Side-chain swaps in a minibinder against a DUF1878 family protein

The target was a DUF1878 family protein from Bacillaceae.

Target sequence: MDINEVMKRMNKLEYHQKLLLKVIENRNLEFFKLIVEKSLTEREVKDFFRLCEELSMELEEQKAEGFVYFHPLYNKFKYGLHKNLEPKEVVQACLAQGLFSSLMSEFVKYP

Starting binder sequence: HMSEEERRRREEERRRRRRIARRGFRFFRRAARAFREGGGSLEEGLAALDFMERFFANFLEELDEEEQ

Backbone model:
């Protein structure tokens, strides 16, 4: 393992430290807990937020056009997820923490 | 209804978790700073990482057990 890899691991642990301090104070932070458990980096979490922001905008557009079936959007979510994240587990963790509530409320309906 | 004794017990556990977390996190911050400033070998950096990864894993397990 070289110095660059050590630096990457240290950065991840610093990020996880900040998340764990928050979890100590608020047990509802299930998404942050999941991020530490699955060993995601801060960049990987930012990528997840970007995906969810994009899908949330698409959801609002489709609802405005009268759509009531969003399984294709859920497929985009599943295919865009980090490999360490299970879709159903992520949806539940986001709902528990109040993240992307409109989007996740639709996704919880699909197998 | 939660008794006064149960409430105090829960508060003591939260304080204990904070103390453990603050000690481990303070140690980690010092080690990470020293390493970034060139104060450690690669071998020392790896040892610190292994220790902190185990500390975080154990801390998270204890947190889950206490809340279940």
């Amino acid at each position: 393992m070289d110095i660059n890899e050590v630096m990457k691991r240290m950065n991840k642990l610093e990020y996880h430290q900040k998340l764990l301090l928050k979890v100590i104070e608020n047990r509802n932070l299930e998404f942050f807990k999941l991020i530490v458990e699955k060993s995601l980096t801060e960049r990987e979490v930012k990528d997840f937020f970007r995906l969810c922001e994009e899908l949330s905008m698409e959801l609002e557009e489709q609802k405005a056009e009268g759509f009531v079936y969003f399984h294709p959007l859920y497929n985009k979510f599943k295919y865009g997820l980090h490999k360490n994240l299970e879709p159903k587990e992520v949806v539940q963790a986001c709902l528990a923490q109040g993240l992307f509530s409109s989007l996740m409320s639709e996704f919880v309906k699909y197998p | 209804h939660m008794s006064e004794e149960e409430r105090r017990r829960r508060e003591e556990e939260r304080r204990r978790r904070r103390r453990i977390a603050r000690r481990g996190f303070r140690f980690f911050r010092r080690a990470a700073r020293a390493f970034r400033e060139g104060g450690g070998s690669l071998e020392e950096g790896l040892a610190a990482l292994d220790f902190m990864e185990r500390f975080f894993a154990n801390f998270l397990e204890e947190l889950d057990e206490e809340e279940q």

All structures and binding effects described here were computed, and none was measured.

The first candidate was Leu46Ile, in the binder's second helix, where leucine lay against the target's Met1 and Val6. The predicted effect on binding was favorable, and this became the baseline. Isoleucine kept only the Met1 contact, but the binder's Arg22 and Phe25 now reached target Ile24, and its Ala32 reached Met10. The benefit may have come from a shift in how the whole binder sat.

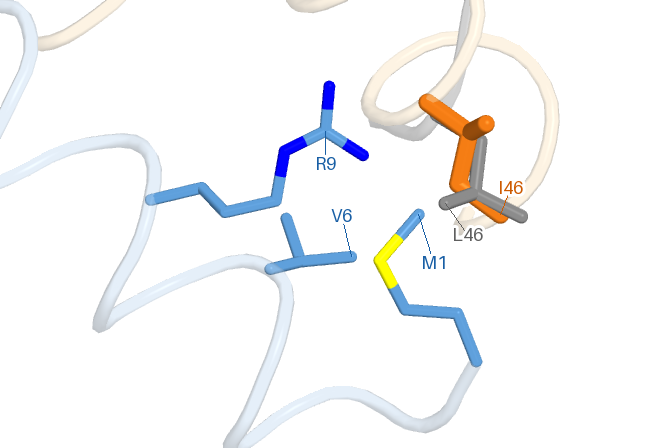
Leu46Ile near target Met1, Val6 and Arg9, with the old side chain in gray, the new one in orange and target residues in blue. Here and below, any dashes link polar atoms that lie close in one sampled model; only those that persist from model to model count as bonds in the text.

Next came Leu49Phe, on the same helix. The leucine was nestled among target Val6, Arg9, Met10 and Leu13. This swap was expected to make binding much weaker, and it was dropped. No reliable bound structure emerged, so there were no new contacts to inspect. A rigid ring was probably too bulky for such an enclosed spot.

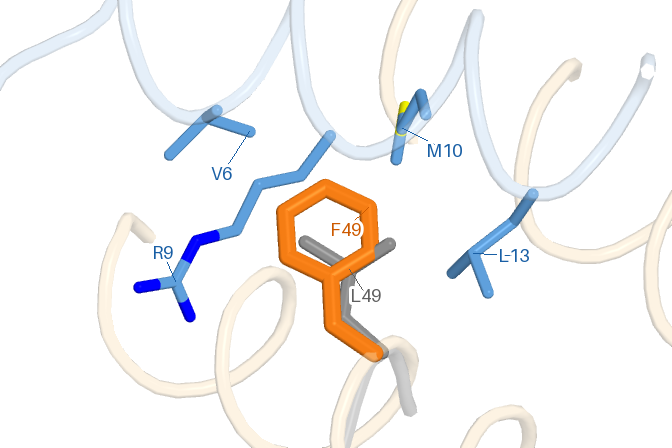
Leu49Phe with target Val6, Arg9, Met10 and Leu13.

Phe28Ala changed a first-helix residue that touched the target's Leu13, Glu14 and Gln17. Against this target it was modelled as strongly unfavorable, so the baseline stood. The complex could not be placed with confidence. Cutting the ring back to a methyl group may have left a gap at the interface or between the binder's own helices.

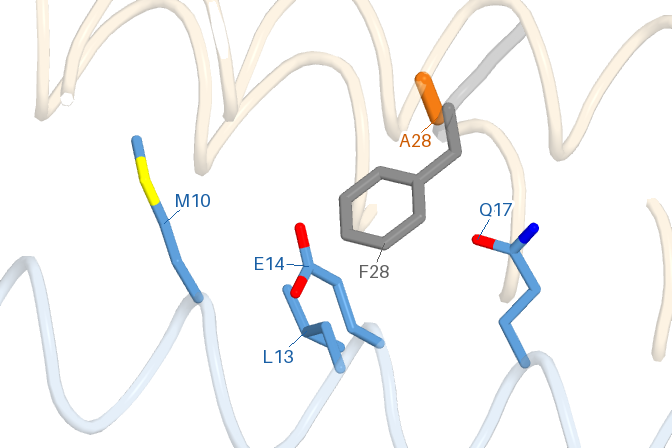
Phe28Ala with target Met10, Leu13, Glu14 and Gln17.

Leu60Tyr replaced a second-helix leucine that rested on target Leu20, Lys33, Val36 and Glu37. Its computed effect on binding was very unfavorable, and leucine stayed. The model found no convincing way to seat this candidate. Tyrosine is longer and ends in a hydroxyl that needs a partner, and either feature could have suited the patch around Leu20 and Val36 poorly.

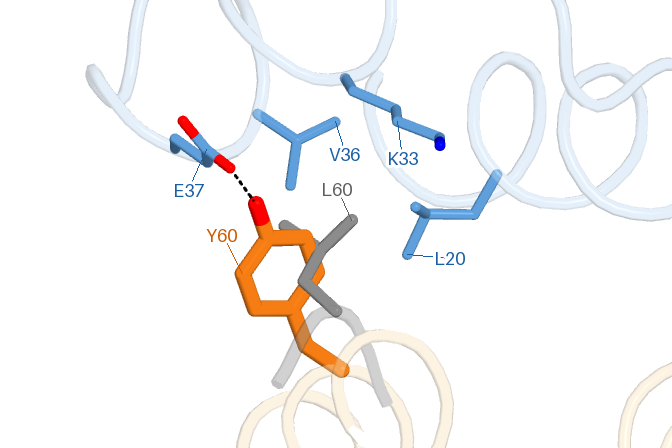
Leu60Tyr with target Leu20, Lys33, Val36 and Glu37.

The next candidate combined Glu53Asp and Glu67Asn in the second helix. Glu53 had a salt bridge to target Arg9 and touched Leu13, while Glu67 paired with Arg27 and Lys33, close to the like-charged Glu30. Together the swaps were expected to weaken binding, and neither was kept. Asp53 held the Arg9 bridge but left Leu13, and Asn67 only grazed its two partners. The binder also lost its Ala32 contact with Met10 and its Asp50 bridge to Arg9. Removing the charge at 67 was a plausible cause, though the pair could not be separated.

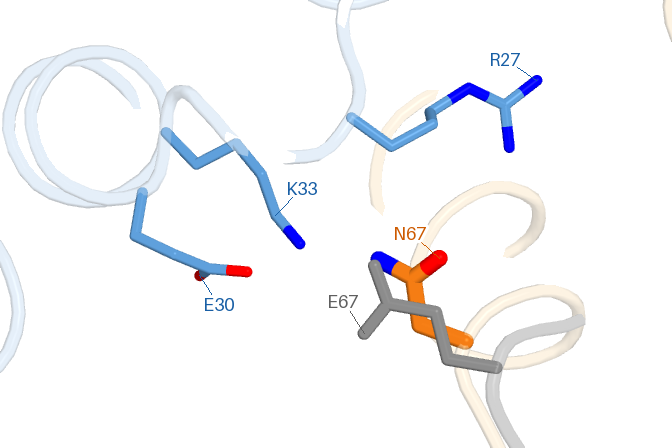
Glu67Asn with target Arg27, Glu30 and Lys33.

Phe25Tyr was then tried with Glu67Asp. Phe25, in the first helix, covered target Gln17, Leu20, Leu21 and Ile24, and Glu67 bridged to Arg27 and Lys33. The prediction for this pair was strongly unfavorable, leaving the baseline unchanged. There was no trustworthy complex to examine. The added hydroxyl may have been buried against a mostly greasy surface, or the shorter acid may have fallen short of its partners.

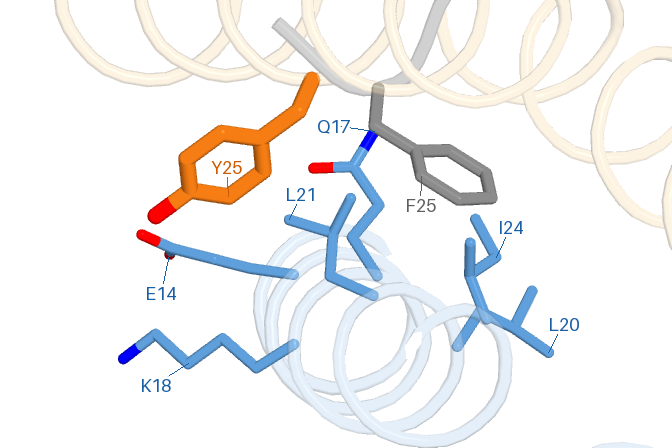
Phe25Tyr with target Gln17, Leu20, Leu21, Ile24 and nearby residues.

Arg18Ile and Glu53Gln came together. Arg18, in the first helix, leaned on target Ile24 near the like-charged Arg27, and Glu53 contacted Arg9 and Leu13. The predicted effect on binding was a large loss, and both were discarded. The binding arrangement became uncertain. Glutamine could not form a salt bridge to Arg9, and the β-branched isoleucine may have fitted poorly at 18, but neither swap could be blamed individually.

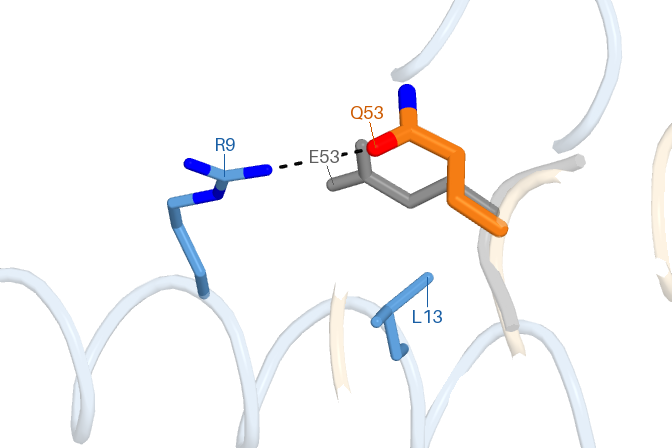
Glu53Gln with target Arg9 and Leu13.

Leu49Lys returned to the leucine surrounded by target Val6, Arg9, Met10 and Leu13. Adding it was expected to make binding far weaker, so it was not retained. No dependable docked structure resulted. Lysine would have put a positive charge among hydrophobic side chains and next to Arg9, which was probably costly on both counts.

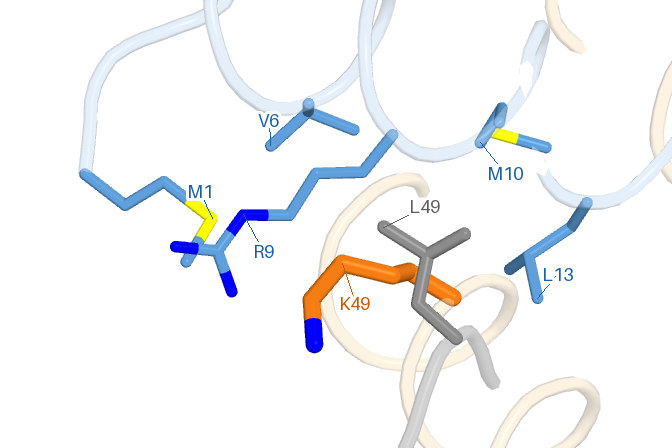
Leu49Lys with target Met1, Val6, Arg9, Met10 and Leu13.

Phe35Met altered a first-helix ring that spanned target Ile3, Val6, Met7 and Met10. It had essentially no modelled effect on binding, and the baseline kept phenylalanine. Methionine touched only Met10, and the binder's Arg22 came away from Ile24. The contacts did not explain why so much packing could go at so little cost.

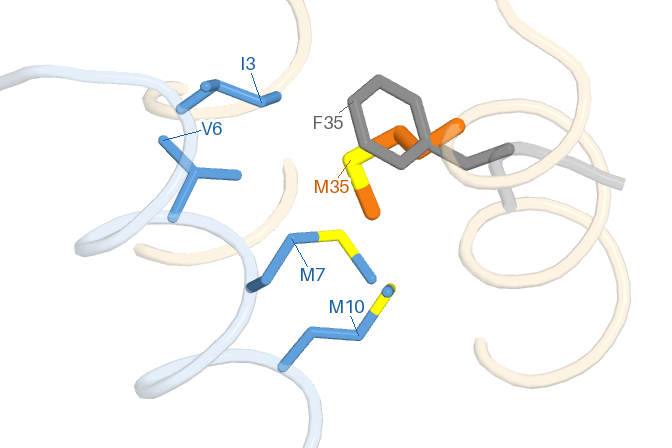
Phe35Met with target Ile3, Val6, Met7 and Met10.

Phe56Lys changed a second-helix residue that lay across target Leu13, His16, Gln17 and Leu20. Its computed effect on binding was favorable, and it joined Ile46 in the baseline. Lysine ran along Leu13 and Val36 and hydrogen-bonded to His16. Elsewhere, the binder's Met52 reached Leu13 and Gln17, and its Arg18 bridged to Glu25, while Arg22 and Phe25 left Ile24, and Leu42 left Val6. Lysine probably suited this mixed surface because its carbon chain could pack while its amine found a polar partner.

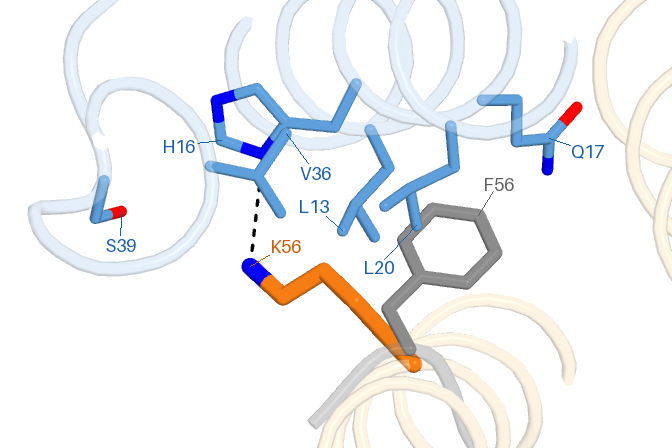
Phe56Lys with target Leu13, His16, Gln17, Leu20, Val36 and Ser39.

Ala48Leu and Leu49Val changed two neighbors in the second helix. Ala48 scarcely reached target Met10, and Leu49 contacted Val6, Arg9 and Met10. The pair was expected to make binding tighter, and both were carried forward. Leu48 now packed against Met10, and Val49 kept all three of leucine's partners. The binder's Ala32 gained Glu14 and its Lys56 settled against His16, although Phe28 left Met10 and Leu13, and Arg18 lost its bridge. Shifting bulk from 49 to 48 may have improved the fit around Met10, but neither swap was tested alone.

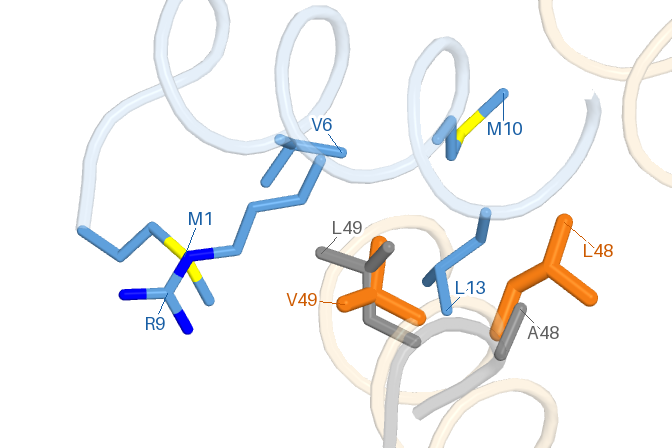
Ala48Leu and Leu49Val with target Met1, Val6, Arg9, Met10 and Leu13.

Phe28His was paired with Leu48Phe. By now Phe28 touched only target Gln17, and Leu48 sat on Met10. Against the target, the combination was predicted to be unfavorable, and it was set aside. His28 added a hydrogen bond to Gln17 and Phe48 still touched Met10, but the binder's Ala32 lost Glu14. The new hydrogen bond may not have paid for a more polar ring at 28 or a bulkier one at 48.

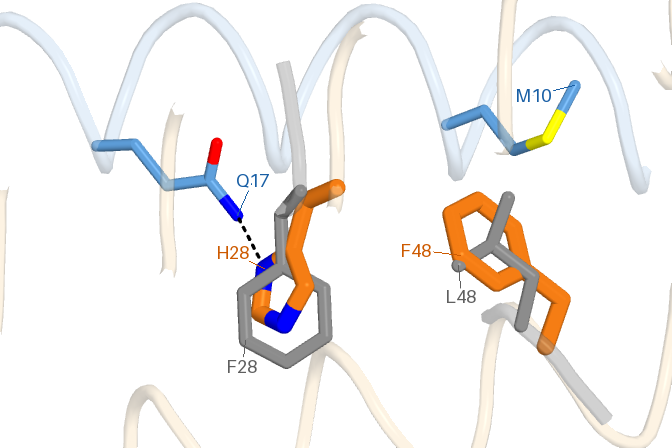
Phe28His and Leu48Phe with target Met10 and Gln17.

Arg18Tyr replaced an arginine whose only partner was target Ile24. The predicted effect on binding was about nil, so arginine remained. Tyrosine touched the same Ile24, suggesting that a ring and arginine's long stem could do this small packing job equally well.

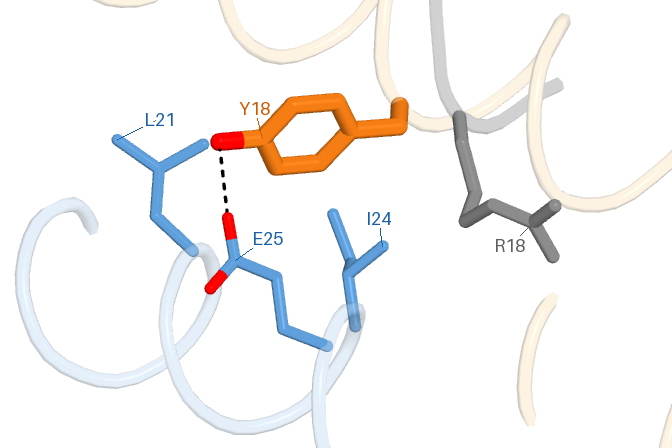
Arg18Tyr with target Leu21, Ile24 and Glu25.

Val49Thr and Phe59Val followed, both in the second helix. Val49 touched target Val6, Arg9 and Met10, and Phe59 lay on Leu20 and Ile24. These swaps were expected to tighten binding, and they entered the baseline. Thr49 hydrogen-bonded to Arg9 and packed against Arg9, Met10 and Leu13, while Val59 kept only Leu20. The binder regained the Ala32 contact with Met10 and the Asp50 bridge to Arg9, but Phe28 left Gln17 and Ile46 left Met1. Threonine's hydroxyl on a valine-sized frame may have helped, as may the reduced bulk at 59.

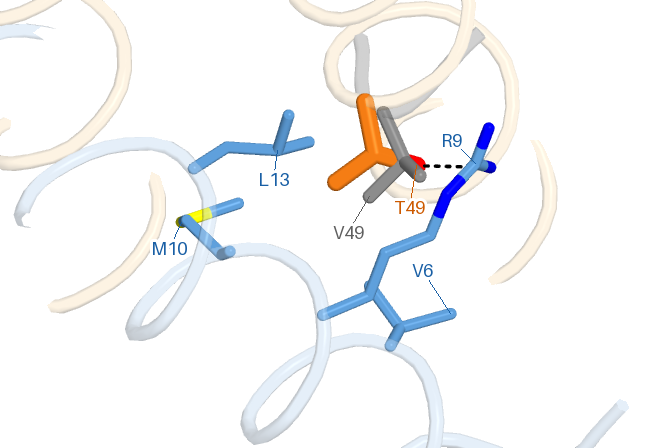
Val49Thr with target Val6, Arg9, Met10 and Leu13.

Arg17Leu was combined with Thr49Val. Arg17, in the first helix, had no consistent target contact, while Thr49 held its hydrogen bond to Arg9 and touched Met10 and Leu13. The modelled result was little change in binding, and the baseline stayed. Leu17 reached Ile24, and Val49 went back to Val6, Arg9 and Met10. The binder's Arg18 gained a bridge to Glu25 and its Phe35 reached Val6, but Ala32 lost Met10 and Glu14, and Asp50 lost Arg9. Either the threonine hydroxyl mattered little or the gains offset its loss.

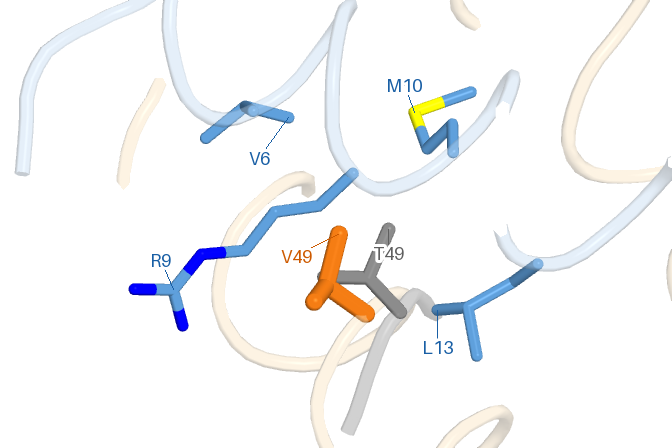
Thr49Val with target Val6, Arg9, Met10 and Leu13.

Glu53Asp was then tried alone, with Glu53 now touching only target Leu13. Its computed effect on binding was negligible, and it was not adopted. Aspartate kept Leu13 and added a salt bridge to Arg9, perhaps worth little because the binder's Asp50 already paired with that arginine. This pointed toward Glu67Asn as the cause of the earlier loss with Asp53, although the baseline had changed since.

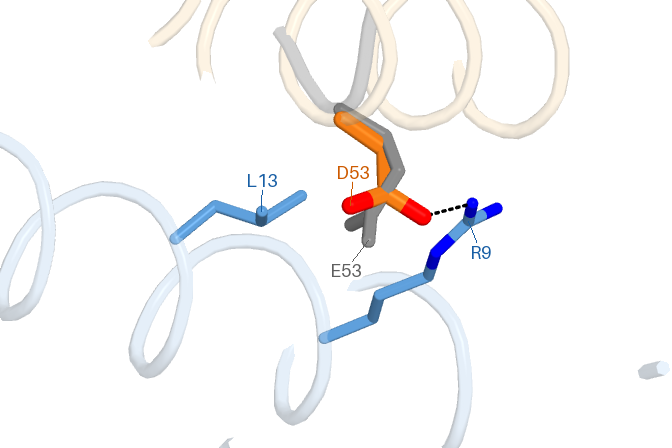
Glu53Asp with target Arg9 and Leu13.

Arg18Tyr was also tried with Arg22Ala, one turn along the first helix. Arg18 touched target Ile24, and Arg22 lay on Leu21 and bridged to Glu25. The pair was expected to make binding no different, and both arginines stayed. Tyr18 spread over Leu21, Ile24 and Glu25, while Ala22 only brushed Leu21. The binder's Arg14, Phe35 and Ile46 picked up Ile24, Val6 and Met1, respectively, while Ala32 lost Glu14 and Glu67 lost its packing against Arg27. The ring may have made up for the surface that Arg22 vacated.

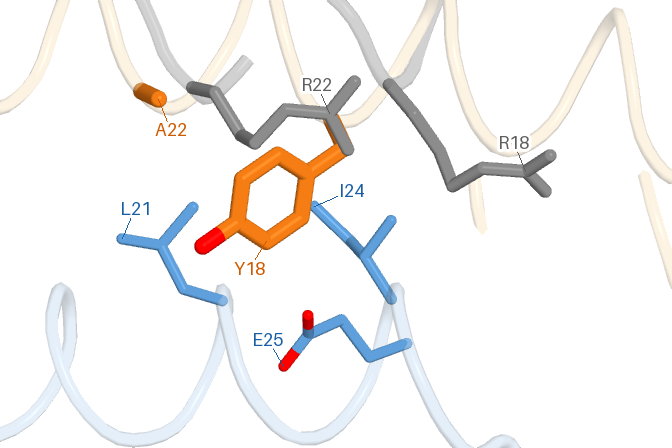
Arg18Tyr and Arg22Ala with target Leu21, Ile24 and Glu25.

The best design overall carried Ile46, Leu48, Thr49, Lys56 and Val59. It was predicted to bind far better than the starting binder, with a confidently modelled interface.

Final binder sequence: HMSEEERRRREEERRRRRRIARRGFRFFRRAARAFREGGGSLEEGIALTDFMERFKANVLEELDEEEQ

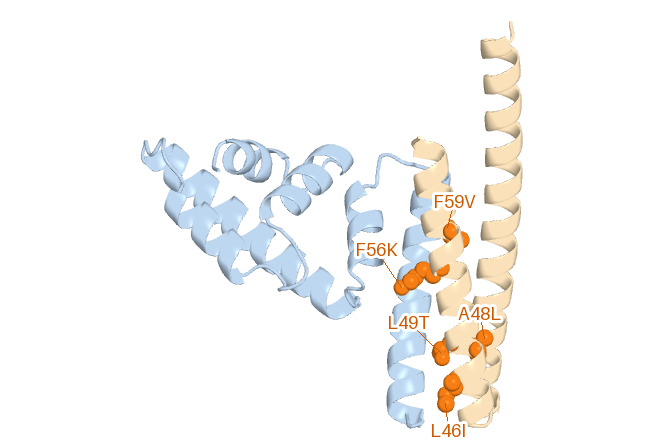
The final complex, with the target in pale blue, the binder in pale orange and side chains that differ from the start as orange spheres.

For this target, the predictions favored a binder that covered the hydrophobic helical stretch from Ile3 to Ile24 with side chains of carefully matched size. Binder Phe25 lay over Leu20 and Leu21, Leu48 and Phe35 met Met10, and Leu60 rested on Val36, though methionine also served at 35. Isoleucine was preferred to leucine at 46. Position 49 suited a compact, uncharged residue such as valine or threonine, and 59 did not need a ring. Phe28 was worth keeping despite its lack of steady target contacts in the final model, possibly because it supported the binder's fold.

Among polar positions, the predictions favored lysine at 56, reaching target His16, and the best design kept Arg36 against Asn11 and Glu14, an acid near Arg9, and acids at 64, 66 and 67 facing Lys33 and Arg27. Positions 18 and 22 had some freedom. The clearest things to avoid were phenylalanine or lysine at 49, alanine at 28 and tyrosine at 60. Tyr25, Ile18, Gln53, His28, Phe48 and the shorter residues at 67 also deserved caution, though each was seen only alongside another swap.